A binder for this site on the DUF2867 domain-containing protein faced a mixed chemical problem. The target's helices presented leucine, isoleucine and other nonpolar side chains among several arginines, so covering the greasy surface also meant living beside positive charge. The structures were all models, and computation, not experiment, decided whether each mutation helped binding, hurt it or left it alone.

Target sequence: MKHASRTGASPGMDDVGCDAAPDYIDEFSTVLERDDVEEWEMVAALFHSAPGWFDVLARLRDRIVRLFGLKTASNNPRVIPPPYLPGMRMGFFRVIHVVPGEALLGDEDTHLDFRTALRLKRDGGRTCLTVSTAVHTRNRFGRIYLALVRPVHRLVVPIMLKGMARILTTRSLPANFYSRART

Starting binder: SLEEEEKNESFDFVEKVVRLEFAFYKENPDEIKEDIEVLKEFLKLFLERAKKQGRSTEFIEEYLKFLEELEKQ

Here is the predicted structure of the unmutated complex.
């Protein structure tokens, strides 16, 4: 992996009808020495690159809510094999779409809306893999959660991207994921 | 009570995250950008929660002071 970098481009929130600038955006990119990365591989690699990270995010949200006496939200901890179709859930992500060059994940709750876009661009035996995140907060607790998560997110996403690159380059997803992709 | 134990466990977890964030911002003050106001808002709430639970407030006060100094720059 050559570089992980942050840019100002944001994933769209068009499918939720929100045109306002997000309260938070980031984007990180890296280059893979493969030109045959498939969109399902990006999604699977995301969830395998830092398997505890999404648990920590869910626990943090839960603990803040409990600390202030609020109702907890549900979380689906299971990572499932492909295919990845709109409406499927993994962790607190919902698959919004998987199309050529892009997988869009996210969700909405009473506190915030978020989107994570995985994009690939193939070029001359290589692939540029990009992870973009956008967040729009709905209320005070959403703003608090975002403020607490923002610095950790900025630290972890480059690490996740390096992990994704390793997984994709070494083809080290569980074997059943590759067999499920062939059917 | 079980409710008190859950609130103490939740306080402990949130404090760990907040301590890591403080350490990050001490080394990377430029990264805080427009978050100062929201973080101060949270830390004031967290401070009041710490007082209610009989917890130490020194760390939270230290973080608030750090943010106030950044605002002056």
């Amino acid at each position: 992996m050559k570089h992980a970098s942050r840019t100002g481009a944001s994933p769209g929130m068009d499918d939720v009808g929100c045109d306002a600038a997000p309260d938070y955006i980031d984007e990180f990119s890296t280059v893979l020495e493969r030109d045959d990365v498939e969109e399902w591989e990006m999604v699977a690699a995301l969830f395998h690159s830092a398997p505890g990270w999404f648990d920590v995010l869910a626990r943090l949200r839960d603990r803040i809510v409990r600390l202030f006496g609020l109702k907890t939200a549900s979380n689906n901890p299971r990572v499932i094999p492909p295919p990845y179709l709109p409406g499927m859930r993994m962790g607190f992500f919902r698959v919004i779409h998987v199309v050529p060059g892009e997988a869009l994940l996210g969700d909405e709750d009473t506190h915030l809306d978020f989107r994570t876009a995985l994009r690939l661009k193939r070029d001359g035996g290589r692939t540029c893999l990009t992870v973009s995140t956008a967040v729009h907060t709905r209320n005070r607790f959403g703003r608090i959660y975002l403020a607490l998560v923002r610095p950790v997110h900025r630290l972890v996403v480059p690490i996740m991207l390096k992990g994704m690159a390793r997984i994709l380059t070494t083809r080290s997803l569980p074997a059943n994921f590759y067999s499920r992709a062939r059917t | 009570s079980l409710e008190e134990e859950e609130k103490n466990e939740s306080f402990d977890f949130v404090e760990k995250v907040v301590r890591l964030e403080f350490a990050f911002y001490k080394e990377n003050p430029d990264e805080i950008k427009e978050d100062i106001e929201v973080l101060k808002e949270f830390l004031k709430l967290f401070l009041e929660r710490a007082k209610k639970q009989g917890r130490s407030t020194e760390f939270i006060e230290e973080y608030l002071k750090f943010l106030e100094e950044l605002e002056k720059q």

The binder met the site with two helices and the loop between them. Every mutation was in the binder, and each round started from the template, meaning the best design so far.

## Round 1: positions 6 and 49

E6R with R49Y was predicted to be neutral, and the template stayed. Reversing the charge at position 6 in helix 1 removed a salt bridge to target R66, while Y49 in helix 2 rested against target L67 as the arginine had. That salt bridge therefore looked dispensable, unless the tyrosine compensated.

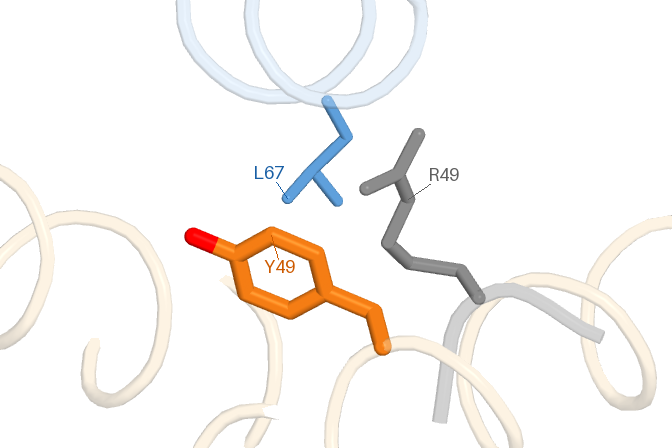
R49Y is shown beside target L67, with the old side chain gray, the new one orange and target residues blue. These views use one predicted model apiece and draw its polar contacts as dashes; some don't hold up in repeat predictions, and the text doesn't count them.

## Round 2: positions 13, 39, 41 and 53

F13L, L39A, E41Q and Q53A brought a large predicted loss and were discarded. The binder could no longer be placed reliably. In the template, F13 had covered target R59, L60 and R63, L39 had met A147, E41 had paired with R140 and R143, and Q53 had only grazed L67. Removing nonpolar bulk and a charge together may have been too much.

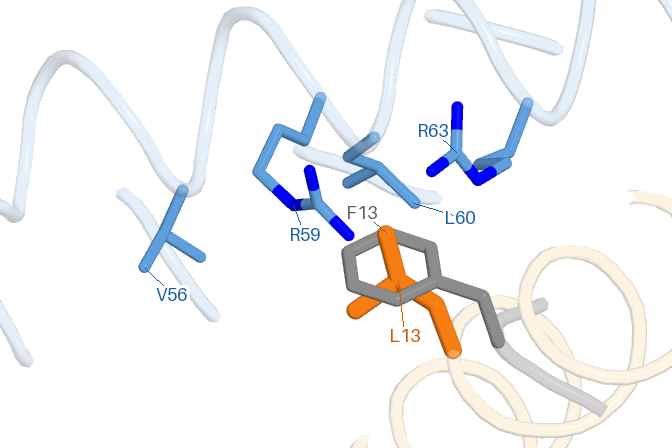
F13L is shown with target V56, R59, L60 and R63.

## Round 3: positions 6, 14, 17 and 18

The combination E6K, V14R, V17D and V18I was predicted to be deleterious and was dropped. V14 had nestled among target R63, I64 and L67, but arginine retained only R63. D17 formed a salt bridge to R63 while still lying against L60. K6 lost the bridge to R66, I18 remained marginal, and the binder shifted. Placing charges against nonpolar surface probably cost more than the new pairing returned.

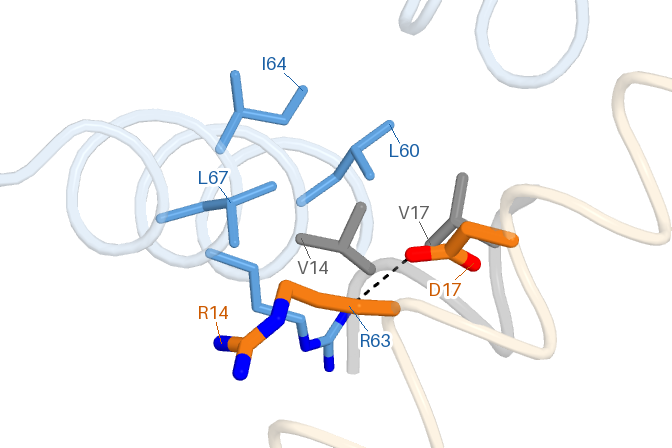
V14R and V17D are shown with target L60, R63, I64 and L67.

## Round 4: positions 7 and 45

K7M and L45M gave a predicted gain and became part of the template. K7 in helix 1 had hardly reached target R66 and L67, whereas methionine lay against both without bringing positive charge to the arginine. M45 in helix 2 kept the contact with target F68. Binder R49 gained a hydrogen bond to the backbone of target L67, although binder F11 and F46 loosened from that leucine. Either methionine could have contributed.

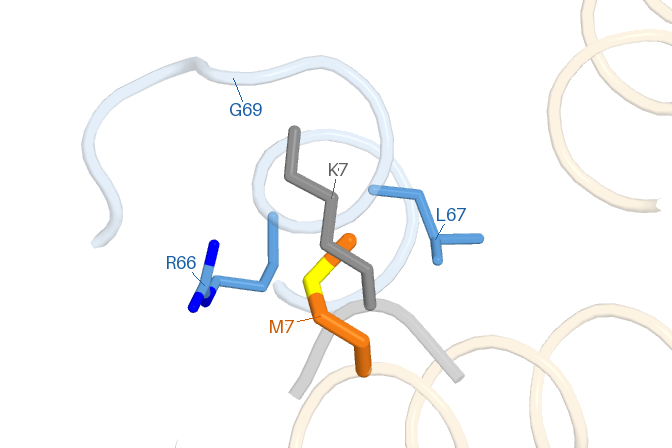
K7M is shown with target R66, L67 and G69.

## Round 5: positions 10 and 21

S10D plus E21S was predicted to be beneficial, and both were carried forward. D10 preserved serine's contacts with target R63 and L67 and added salt bridges to R63 and R66, while binder E6 gave up R66. Farther along helix 1, serine withdrew a carboxylate from nonpolar target L148 and P151, and binder Y25 gained a hydrogen bond to the backbone of target A147. Both mutations plausibly matched charge better to its surroundings.

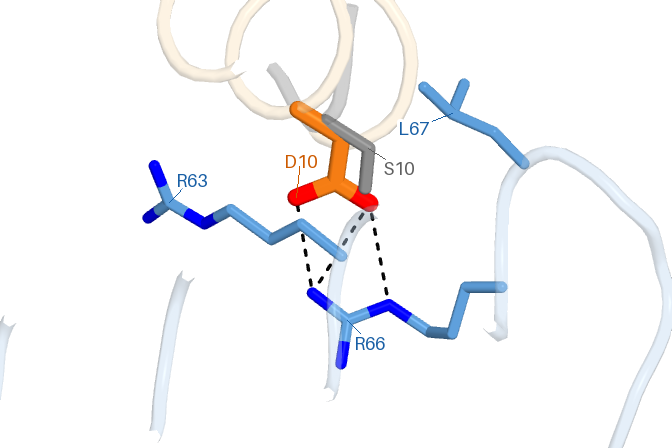
S10D is shown with target R63, R66 and L67.

## Round 6: positions 11 and 41

With F11W and E41A, predicted binding was about unchanged, so the template stood. F11 had only brushed target L67, and tryptophan found no lasting contact. Alanine gave up the salt bridge to target R140, while binder V38 settled against R140 and I144. The bridge appeared replaceable, perhaps because exposed ion pairs compete with water.

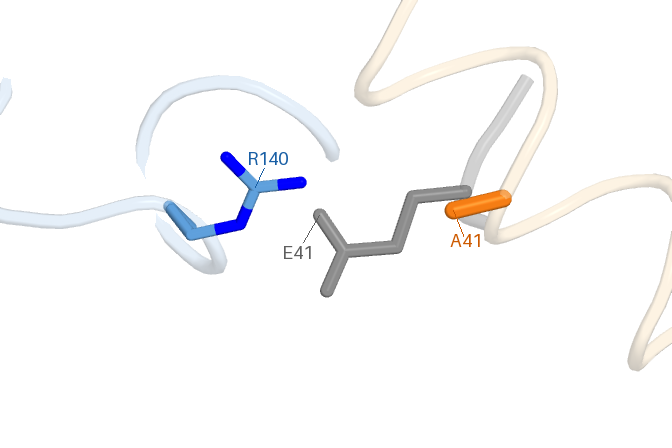
E41A is shown with target R140.

## Round 7: positions 25 and 37

A large predicted loss followed Y25D and E37N, and neither was kept. Y25, at the end of helix 1, had laid its ring against target A147 and P151 and hydrogen-bonded to R150 and the A147 backbone. The short aspartate did none of this. Since E37 had only skimmed target R140, losing the tyrosine was the likelier cause.

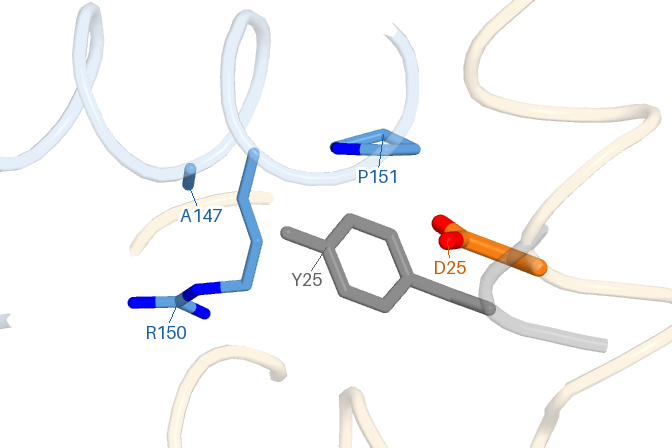
Y25D is shown with target A147, R150 and P151.

## Round 8: positions 14 and 42

V14T together with F42N was predicted to be strongly deleterious and was rejected. No dependable bound arrangement emerged. V14 had contacted target R63, I64 and L67, and F42 in helix 2 had spanned F68, I144 and L148. Polar replacements presumably suited this greasy center poorly, though their effects could not be separated.

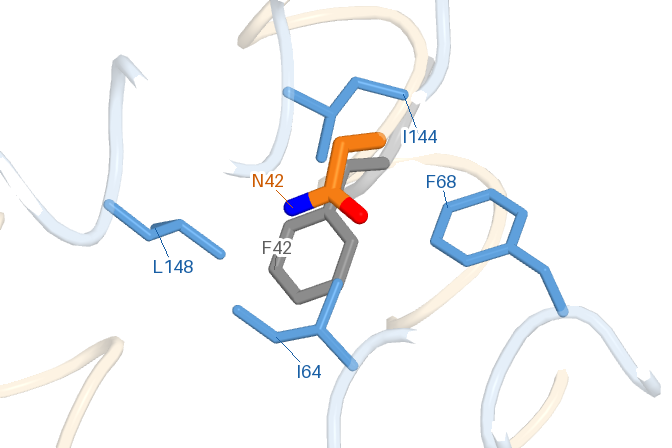
F42N is shown with target I64, F68, I144 and L148.

## Round 9: positions 14, 17, 20 and 49

V14I, V17F, L20F and R49Q produced a predicted gain, and all entered the template. I14 held valine's partners with a slightly larger side chain. F17 kept target L60 and traded L148 for V56 and V152, bridging the two target segments. F20 kept target V152 and exchanged L155 for P151. Q49 stayed against target L67 without arginine's backbone hydrogen bond. Fuller nonpolar coverage by helix 1 was a reasonable explanation for the group's effect.

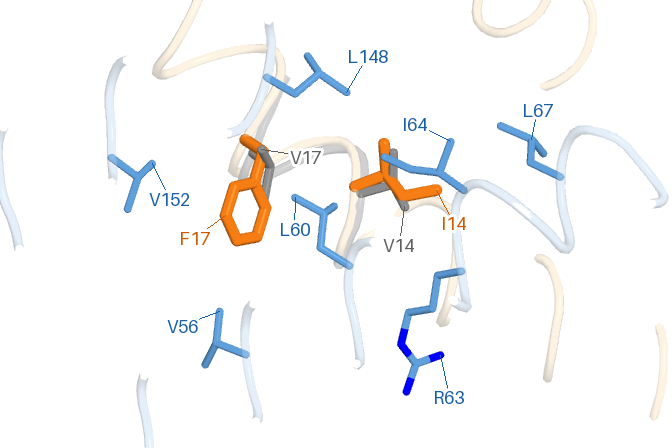
V14I and V17F are shown with target V56, L60, R63, I64, L67, L148 and V152.

## Round 10: positions 21, 24, 25 and 41

S21L, F24Y, Y25K and E41D led to a large predicted loss, leaving the template unchanged. L21 reached target L148, Y24 stayed on P151 and D41 still paired with R140. K25, however, lost the tyrosine's hydrogen bonds and scarcely met P151. As in round 7, removing Y25 was a leading suspect.

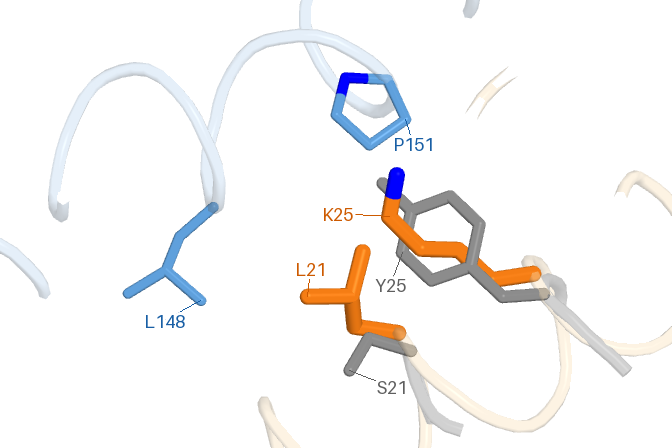
Y25K and S21L are shown with target L148 and P151, with the old binder laid onto the new pose.

## Round 11: positions 21, 25, 32 and 35

The set S21E, Y25F, I32V and D35Y was predicted to be highly deleterious and was set aside. F25 retained target P151 but, lacking a hydroxyl, made neither hydrogen bond. E21 returned a charge to target L148 and P151. In the loop, V32 lost faint contacts, and Y35 swapped a salt bridge with target R143 for contact with A147 and R150. The tyrosine hydroxyl at 25 may have mattered, but was not tested alone.

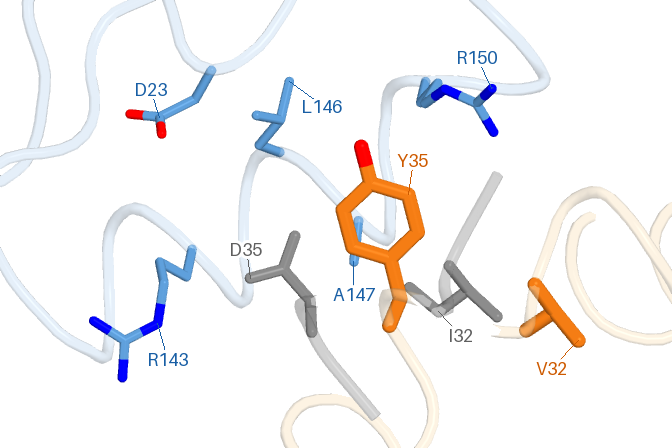
D35Y and I32V are shown with target D23, R143, L146, A147 and R150.

## Round 12: positions 31 and 39

E31K and L39M yielded no clear predicted gain or loss and were not adopted. In the loop, K31 replaced a salt bridge to target R154 with like charges in close approach, but the backbone hydrogen bond to R150 survived. M39 made fuller contact with target A147 and L148. Either the effects offset each other or both were small.

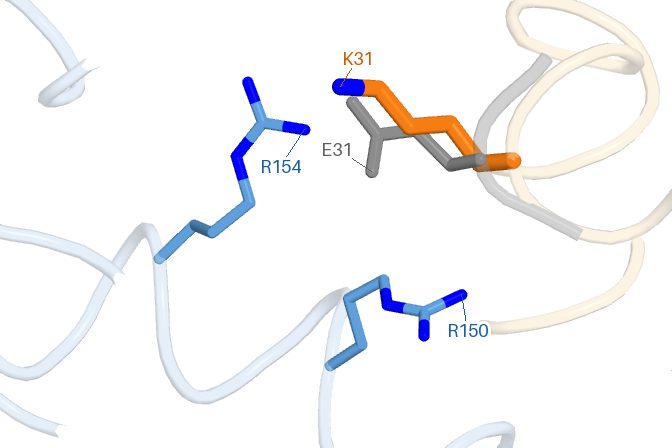
E31K is shown with target R150 and R154.

## Round 13: positions 21 and 41

S21M with E41Y caused a large predicted loss and went no further. M21 lay against target L148 and P151, while Y41 traded the R140 salt bridge for contact with R140 and I144. Binder E31 lost its backbone hydrogen bond to target R150. Crowding was possible, but the contacts did not clearly explain so steep a drop.

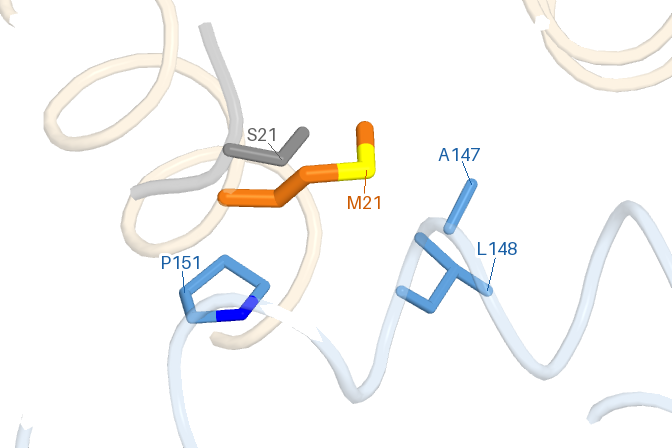
S21M is shown with target A147, L148 and P151.

## Round 14: positions 17 and 18

F17Y and V18W were predicted to be very deleterious, so the template remained. Y17 kept target V56, L60 and V152 but brought a hydroxyl into that nonpolar setting. W18 reached target I144 and L148, while binder F42 lost L148. The hydroxyl may have been hard to bury, or tryptophan may have displaced a better-fitting ring.

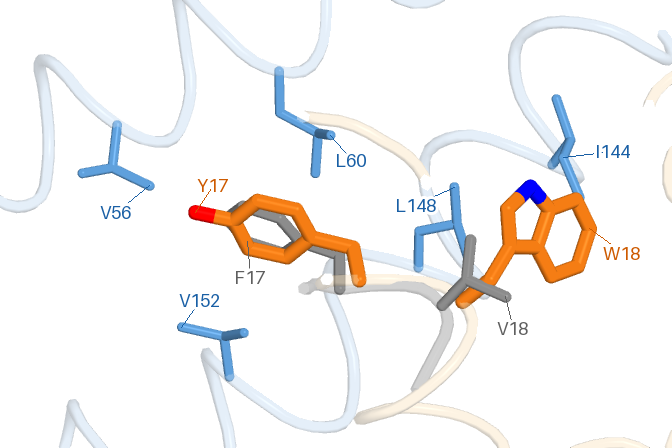
F17Y and V18W are shown with target V56, L60, I144, L148 and V152.

## Round 15: positions 20, 31, 37 and 42

F20Y, E31F, E37M and F42A came with a large predicted loss and were not retained. Y20 kept target P151 and V152, F31 lay against R150 and R154 without the salt bridge, and M37 made no stable contact. A42 held only target I144, abandoning F68 and L148. That vacancy was the most evident liability, consistent with round 8.

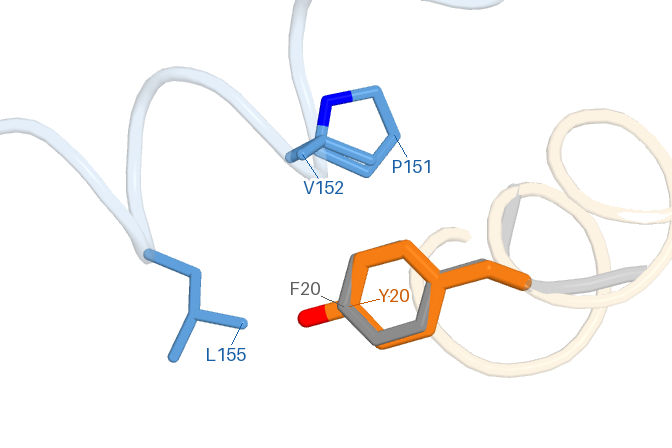
F20Y is shown with target P151, V152 and L155.

## Round 16: positions 21, 24, 39 and 45

S21N, F24Q, L39D and M45E were predicted to be strongly deleterious and were also left out. N21 hydrogen-bonded to the backbone of target L148, and E45 paired with R140. But Q24 lost target P151, D39 hardly reached A147, and E45 put a charge against F68. Binder Y25 also lost its hold on target A147. The new polar bonds apparently could not repay these costs.

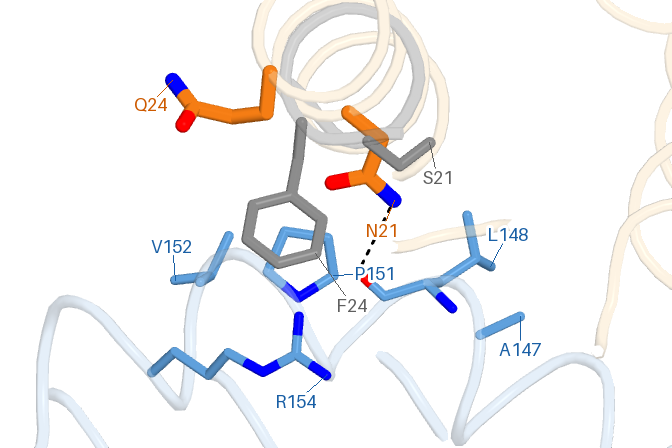
S21N and F24Q are shown with target A147, L148, P151, V152 and R154.

## The final design

The best design was the round 9 template, carrying K7M, S10D, V14I, V17F, L20F, E21S, L45M and R49Q. It showed a large predicted gain over the start and a confidently modelled interface.

Final binder: SLEEEEMNEDFDFIEKFVRFSFAFYKENPDEIKEDIEVLKEFLKMFLEQAKKQGRSTEFIEEYLKFLEELEKQ

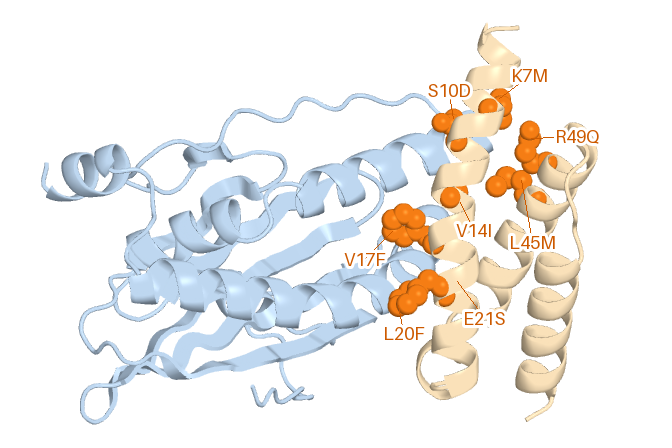
The whole final complex is shown with the target pale blue, the binder pale orange and side chains that differ from the start as orange spheres.

Although mutations were always tested in groups, the predictions favored a continuous nonpolar face. On helix 1, binder F13, I14, F17, F20 and F24 covered the target from V56, L60 and I64 across to P151 and V152. Binder F42 spanned target F68, I144 and L148, with M7, M45 and F46 gathered around target L67.

They also favored well-placed polar groups: aspartate at binder position 10 for target R63 and R66, tyrosine at 25 for R150 and the A147 backbone, and a small serine at 21. Salt bridges from binder positions 6, 31 and 41 looked more negotiable. The patterns they disfavored were polar or charged residues at 14 and 17, shrinking F42, replacing Y25, and added bulk at 18 or 21, even when it created new contacts.